The starting design is a nanobody modelled against a largely helical face of a DNA-packaging protein from Lactobacillus, which it meets with all three CDR loops and a little framework.

Target sequence: MSIKSLLTTVEPEDLQDVKNFCKVDGDLEDQEITGMMLSARRDIIGQVGDRIDDFFDDNWNFKYAVWLKTYHSYNNRDTSSNAMTFEIQDTYNSTINAMKDDYRYRVWLEDKENDHDDGERNEN

Starting nanobody: EVQLVESGGGVVQPGGSLRLSCAASGFLFDVLIMYWYRQAAGIERELIAAIFSTGKAHYVDSVKGRFTISRDNSENTMYLQMNSLRAEDTGLYYCARLDEYYDSSGRPYLSLSWGQGTLVTVSS

Folding the sequences together gives this model.
Amino acid sequence: MSIKSLLTTVEPEDLQDVKNFCKVDGDLEDQEITGMMLSARRDIIGQVGDRIDDFFDDNWNFKYAVWLKTYHSYNNRDTSSNAMTFEIQDTYNSTINAMKDDYRYRVWLEDKENDHDDGERNEN
Amino acid sequence: EVQLVESGGGVVQPGGSLRLSCAASGFLFDVLIMYWYRQAAGIERELIAAIFSTGKAHYVDSVKGRFTISRDNSENTMYLQMNSLRAEDTGLYYCARLDEYYDSSGRPYLSLSWGQGTLVTVSS
């Protein structure tokens, strides 16, 4: 699935997984939950990176981070001041950090394949 | 108050097997997700497997095909069957559970509870 698709479309299976996680029955809130999922994906991809189109395919860390963020948004729609508990926030951050580490390595590999040099490109 | 106690850790040779147990206070059928994490020395703890209340299981790639997570709600116990163990599987293994609680205004929030860990050493 492409990054463009991930930022615009939520597949029915993914929506159902989030609804199960949030204990939502029925379809009345599907559009709202889809919007929250797309917002969570945008935030997570923005933190990790978007140069590798298939990076988030079959990525459990990505799926789990989206679920945690969406659950928080769904249950805190009426206030922006509520935060995740410390331990949930810590788990969410560790999941993001694992993806950042993997992403940085994947970018390095792609840059080597394209340039044929051990480069100083994209050192961050 | 939720309490989690891991057991089954020990020393095993490469290629060997271990079965970890996580005994929980209370009934497991109310728990959203049960997890196994591991932490090697000098590394952040990492999520390795998760199991939902429905029995659906998820694994990170490094353990997929070698580890099996399961839960027995009638005995309030989660298990991790670890096969084909490798030196890099050495570490402290934690179980965790994700619970849903309600604040004074009736809004649901997530809370994560941890066990103390059980040590697995894979060495010849």

Every structure and binding outcome here is computed rather than measured. Numbering runs sequentially along each chain, without an antibody scheme.

Binder I33 and L98 rest on target F21, and binder L110 lies against target F21, Y71 and I88. Binder L47, F52 and H58 together cover target W60, Y64 and W67, while binder Y35 packs against and hydrogen-bonds to target Y64. Salt bridges join binder K56, E100 and R107 to target D17, K23 and D78, respectively. Each design is built from, and compared with, the best so far, called the incumbent.

Is binding diminished in the design with Y to V at position 35 and R to T at position 107?

Prediction: No, it is about the same, and the incumbent stays. In CDR1, valine gives up the contacts with target Y64. In CDR3, threonine trades the salt bridge to target D78 for packing on target N75. New contacts from binder Y37 to target T91 and binder E44 to target N97 may compensate.

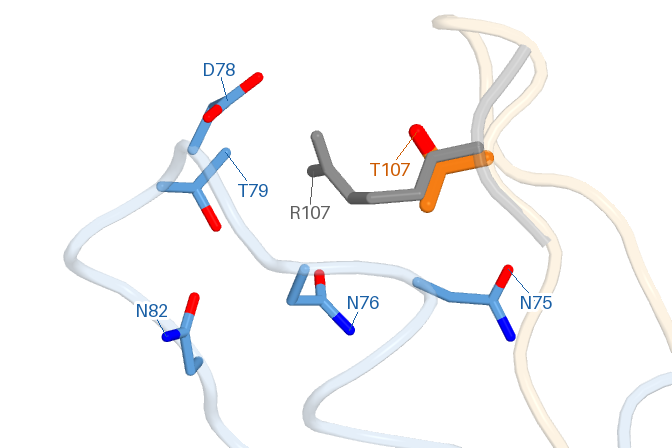
R to T at position 107 beside target N75 and D78, with the old side chain gray, the new one orange and target residues blue. Here and below, any dashes link polar atoms that lie close in one sampled model; the text follows the consensus of the predictions, so the two can differ.

Does F to G at position 29 render the binder less effective?

Prediction: No, more effective, and this design becomes the incumbent. Neither residue at this CDR1 position keeps steady contact with the target. However, binder D30 gains a salt bridge to target K23, binder I33 reaches target Y64, and binder R107 hydrogen-bonds to the backbone of target N75. Glycine's flexibility may let the loop settle more favorably.

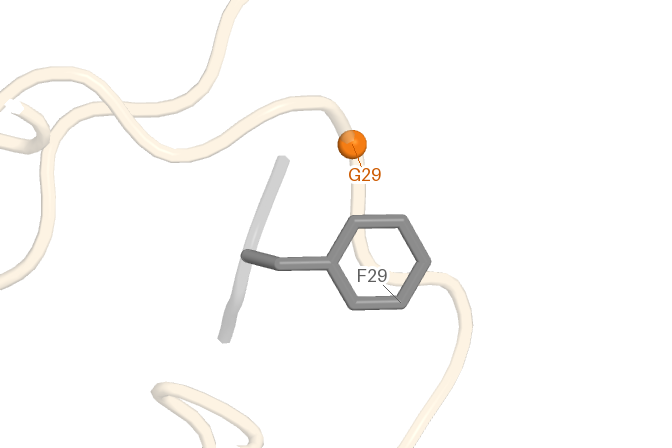
F to G at position 29, with the old binder laid onto the new pose and no target residue close enough to draw.

Is binding lost with E to A at position 100 and Y to V at position 109?

Prediction: Yes, it declines sharply, and no reliable bound arrangement emerges. In CDR3, E100 packs against target K23 and Y71, pairing with the lysine's charge and hydrogen-bonding to the tyrosine, whereas Y109 only grazes target Y71. Losing the carboxylate is a plausible cause, but the mutations are not tested separately.

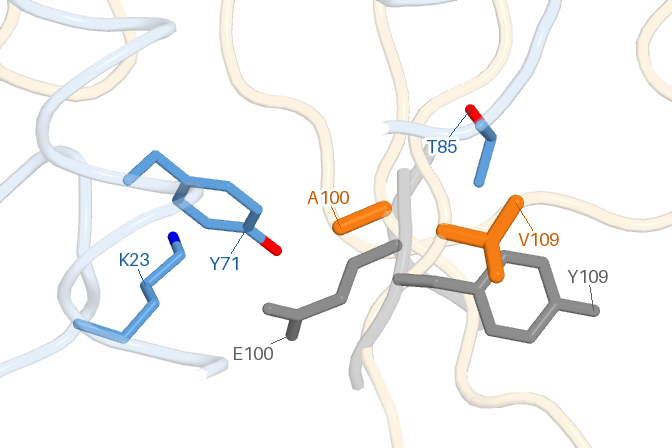
E to A at position 100 and Y to V at position 109, with target K23, Y71 and T85.

Could L to F at position 110 cost the binder some of its grip?

Prediction: Yes, the grip loosens greatly, and the binder can no longer be placed with confidence. This CDR3 leucine nestles among target F21, Y71 and I88. Phenylalanine is also hydrophobic, so its larger, rigid ring probably has the wrong shape for the space.

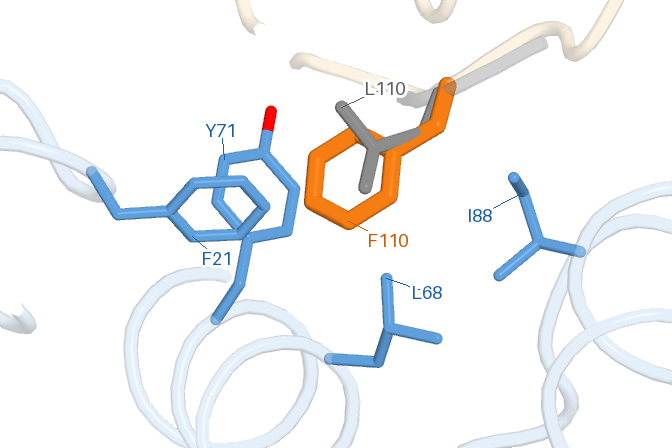
L to F at position 110, laid onto the earlier pose, with target F21, L68, Y71 and I88.

Does binding rise after A to T at position 57 and S to E at position 111?

Prediction: Yes, it rises, and both mutations join the incumbent. Position 57 in CDR2 has no lasting target contact either way. In CDR3, serine only brushes target E87 and I88, while the longer glutamate packs against target T85. That reach may help, even as binder I33 leaves target Y64, but neither mutation can take sole credit.

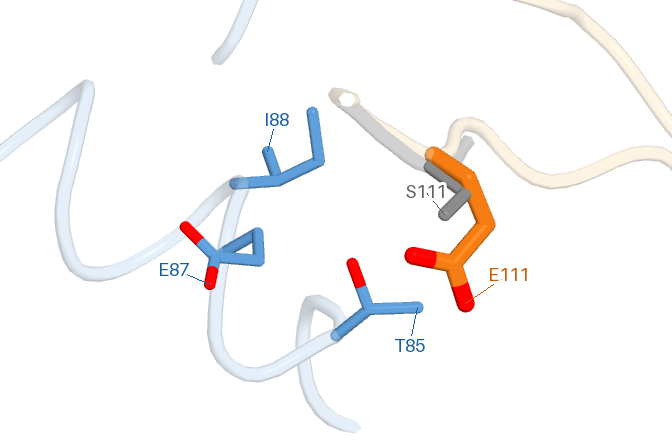
S to E at position 111, with target T85, E87 and I88.

If the design with R to N at position 107 and L to F at position 112 were made, would it lose grip?

Prediction: Yes, its grip would loosen greatly. The shorter asparagine drops the hydrogen bond to the backbone of target N75, and position 112 shifts from target T91 to target E87 and I88. Binder I33 regains target Y64, but binder L110 loses target F21 and binder E111 loses target T85, suggesting that this stretch of CDR3 is displaced.

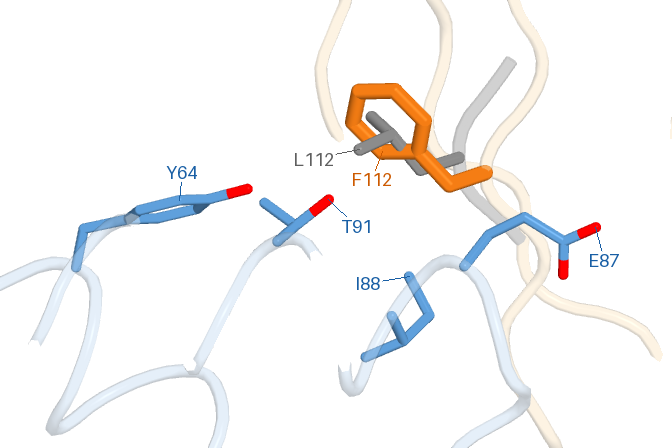
L to F at position 112, with target Y64, E87, I88 and T91.

Is binding diminished in the design with H to F at position 58?

Prediction: Yes, it is diminished. Either ring at this CDR2 position lies against target W60, so the contacts do not explain the preference for the smaller, more polar histidine.

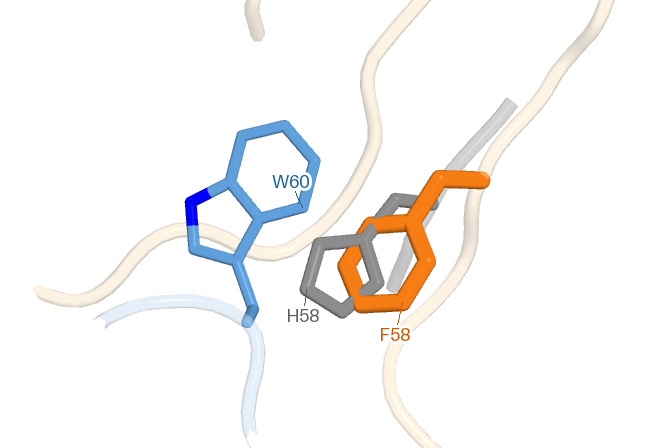
H to F at position 58, with target W60.

Do E to W at position 100 and E to L at position 111 render the binder less effective?

Prediction: Yes, far less effective, with no dependable model of the complex. Bulky, uncharged tryptophan cannot reproduce the salt bridge from E100 to target K23, and leucine replaces the glutamate resting on target T85. The result fits a need for glutamate at position 100, though a second mutation again clouds the cause.

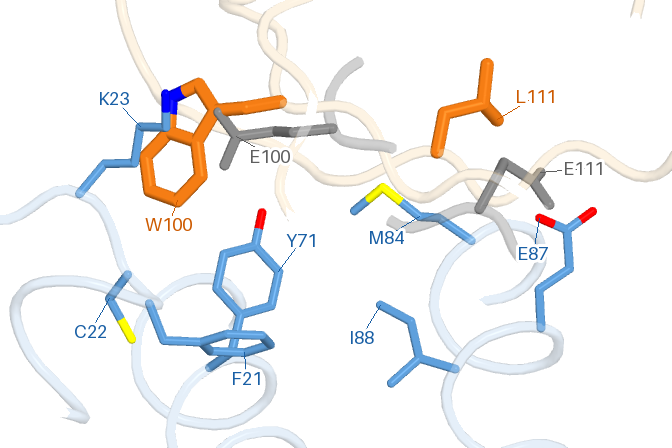
E to W at position 100 and E to L at position 111, with target residues including K23, Y71, E87 and I88.

Is binding lost with R to Q at position 107?

Prediction: Yes, binding declines. Glutamine keeps the hydrogen bond to the backbone of target N75, but target T85 loses its hydrogen bond with the backbone of binder L110 and its packing with binder E111. Arginine's length and charge may help seat the loop, although threonine is tolerated in the earlier paired design.

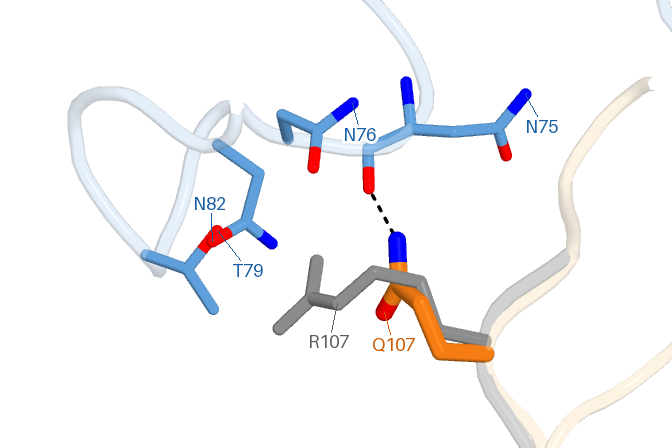
R to Q at position 107, with target N75, N76, T79 and N82.

Could Y to I at position 35 and Y to V at position 109 cost the binder some grip?

Prediction: Yes, the grip loosens greatly. Isoleucine lacks the hydroxyl that bonds to target Y64 and hardly reaches that ring, while valine loses faint contacts with target Y71 and T85. Binder L32 and T54 gain packing, but binder E100 stops packing on target K23, and binder L110 loses target F21 and T85. Since valine at position 35 is tolerated in another pairing, losing Y35 may not be the whole explanation.

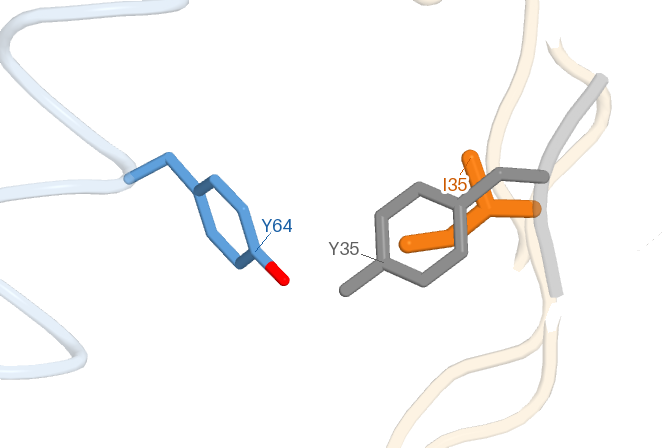
Y to I at position 35, with target Y64.

Does binding rise after L to I at position 32 and L to S at position 112?

Prediction: No, it falls steeply. Position 32 in CDR1 still rests on target F21. Serine exchanges leucine's packing on target T91 for a hydrogen bond and touches target E87, while binder E111 ends up near that same acidic residue. Reduced hydrophobic contact and charge repulsion may both contribute, though the isoleucine cannot be ruled out.

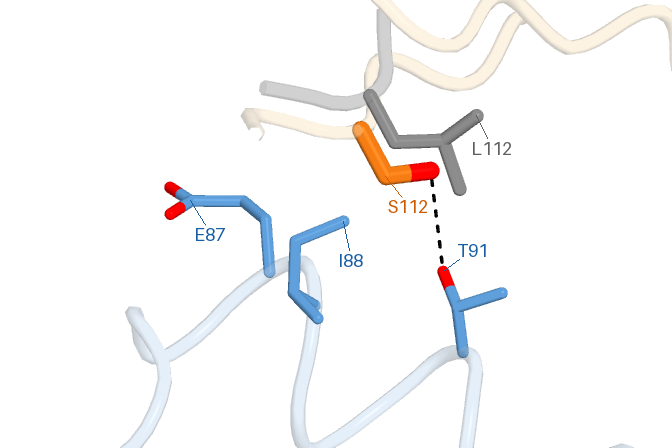
L to S at position 112, with target E87, I88 and T91.

If L to F at position 110 were made in the present incumbent, would it lose grip?

Prediction: Yes, its grip would loosen greatly, leaving no convincing bound position. Here leucine fits against target F21, Y71 and I88 while its backbone hydrogen-bonds to target T85. The mutations at positions 57 and 111 apparently make no extra room for a ring.

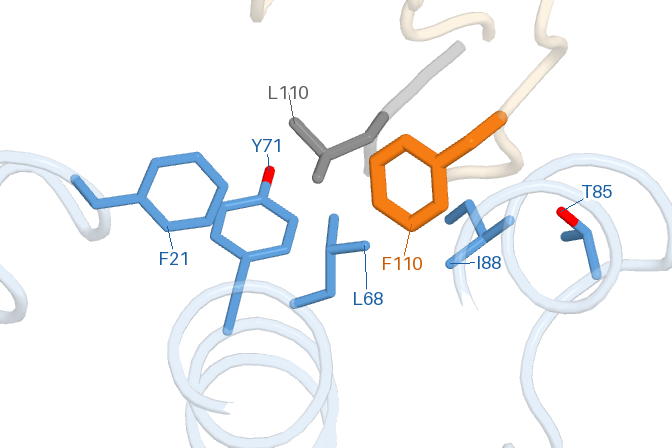
L to F at position 110, with target F21, L68, Y71, T85 and I88.

Is binding diminished in the design with R to G at position 107 and L to F at position 110?

Prediction: Yes, severely, and the binder's placement becomes uncertain. Glycine removes the side chain that bonds to the backbone of target N75. Phenylalanine at position 110 is highly damaging by itself, so glycine's share is unknown.

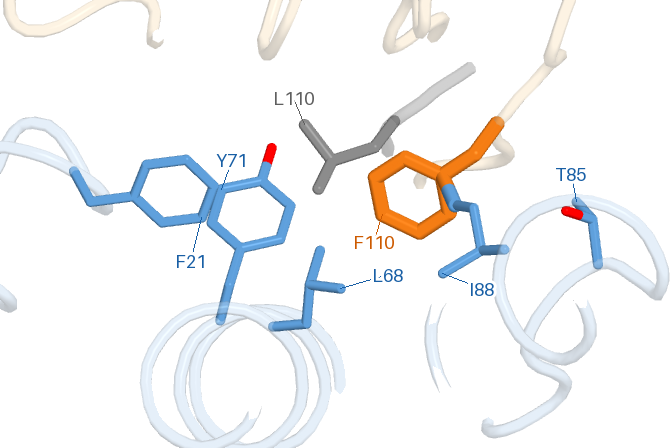
L to F at position 110, among target F21, L68, Y71, T85 and I88.

Do F to L at position 52 and Y to E at position 102 render the binder less effective?

Prediction: No, more effective, and both mutations enter the incumbent. In CDR2, leucine preserves the packing on target W60 and W67, and its smaller size may let binder I33 reach target Y64 and W67, as it now does. In CDR3, Y102 skims target K23, whereas glutamate has no steady partner. Binder E111 also leaves target T85. Either mutation could account for the gain.

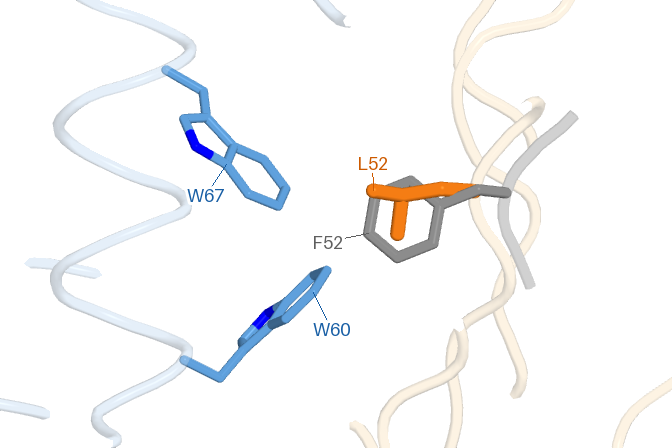
F to L at position 52, with target W60 and W67.

Is binding lost with D to G at position 30 and E to Q at position 111?

Prediction: No, it is roughly preserved, and the incumbent stays. Glycine forfeits the salt bridge to target K23. Glutamine, only lightly touching target I88, removes a negative charge from beside target E87. The lost attraction and the relieved repulsion may cancel.

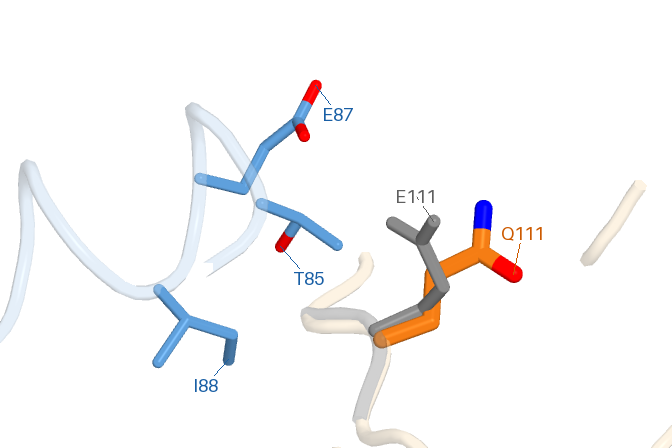
E to Q at position 111, with target T85, E87 and I88.

Could P to L at position 108 and L to F at position 110 cost the binder some grip?

Prediction: Yes, the grip loosens greatly, and no trustworthy complex emerges. Proline leans on target N75 and may stiffen CDR3, but the ring at position 110 is enough to explain the decline.

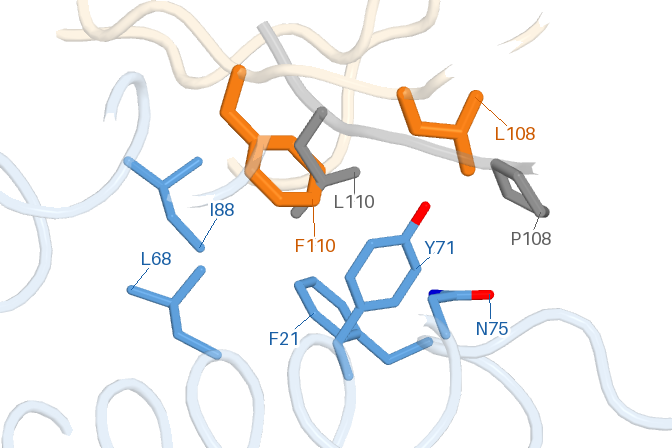
P to L at position 108 and L to F at position 110, with target F21, Y71, N75 and I88.

The best design overall carries F to G at position 29, F to L at position 52, A to T at position 57, Y to E at position 102 and S to E at position 111. It is predicted to bind far better than the start, with a confidently modelled interface.

Its sequence: EVQLVESGGGVVQPGGSLRLSCAASGFLGDVLIMYWYRQAAGIERELIAAILSTGKTHYVDSVKGRFTISRDNSENTMYLQMNSLRAEDTGLYYCARLDEYEDSSGRPYLELSWGQGTLVTVSS

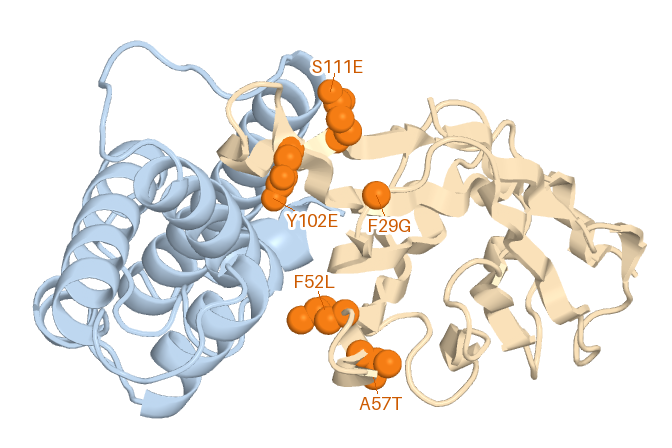
The whole final complex, with the target pale blue, the binder pale orange and side chains that differ from the start as orange spheres.

What does this target want from a binder? The predictions favor aliphatic side chains against its aromatic surface: binder L32, I33, L98 and L110 on target F21, and binder L52 on target W60 and W67. Polar groups complete the fit, with binder D30 and E100 at target K23, binder K56 at target D17, and binder Y35 at target Y64.

Single mutations support glycine at position 29, histidine at 58, arginine at 107 and, most strongly, leucine at 110. Paired mutations suggest, less firmly, keeping binder E100, Y109 and L112. The predictions disfavor phenylalanine at position 58, glutamine at 107 and, above all, phenylalanine at 110.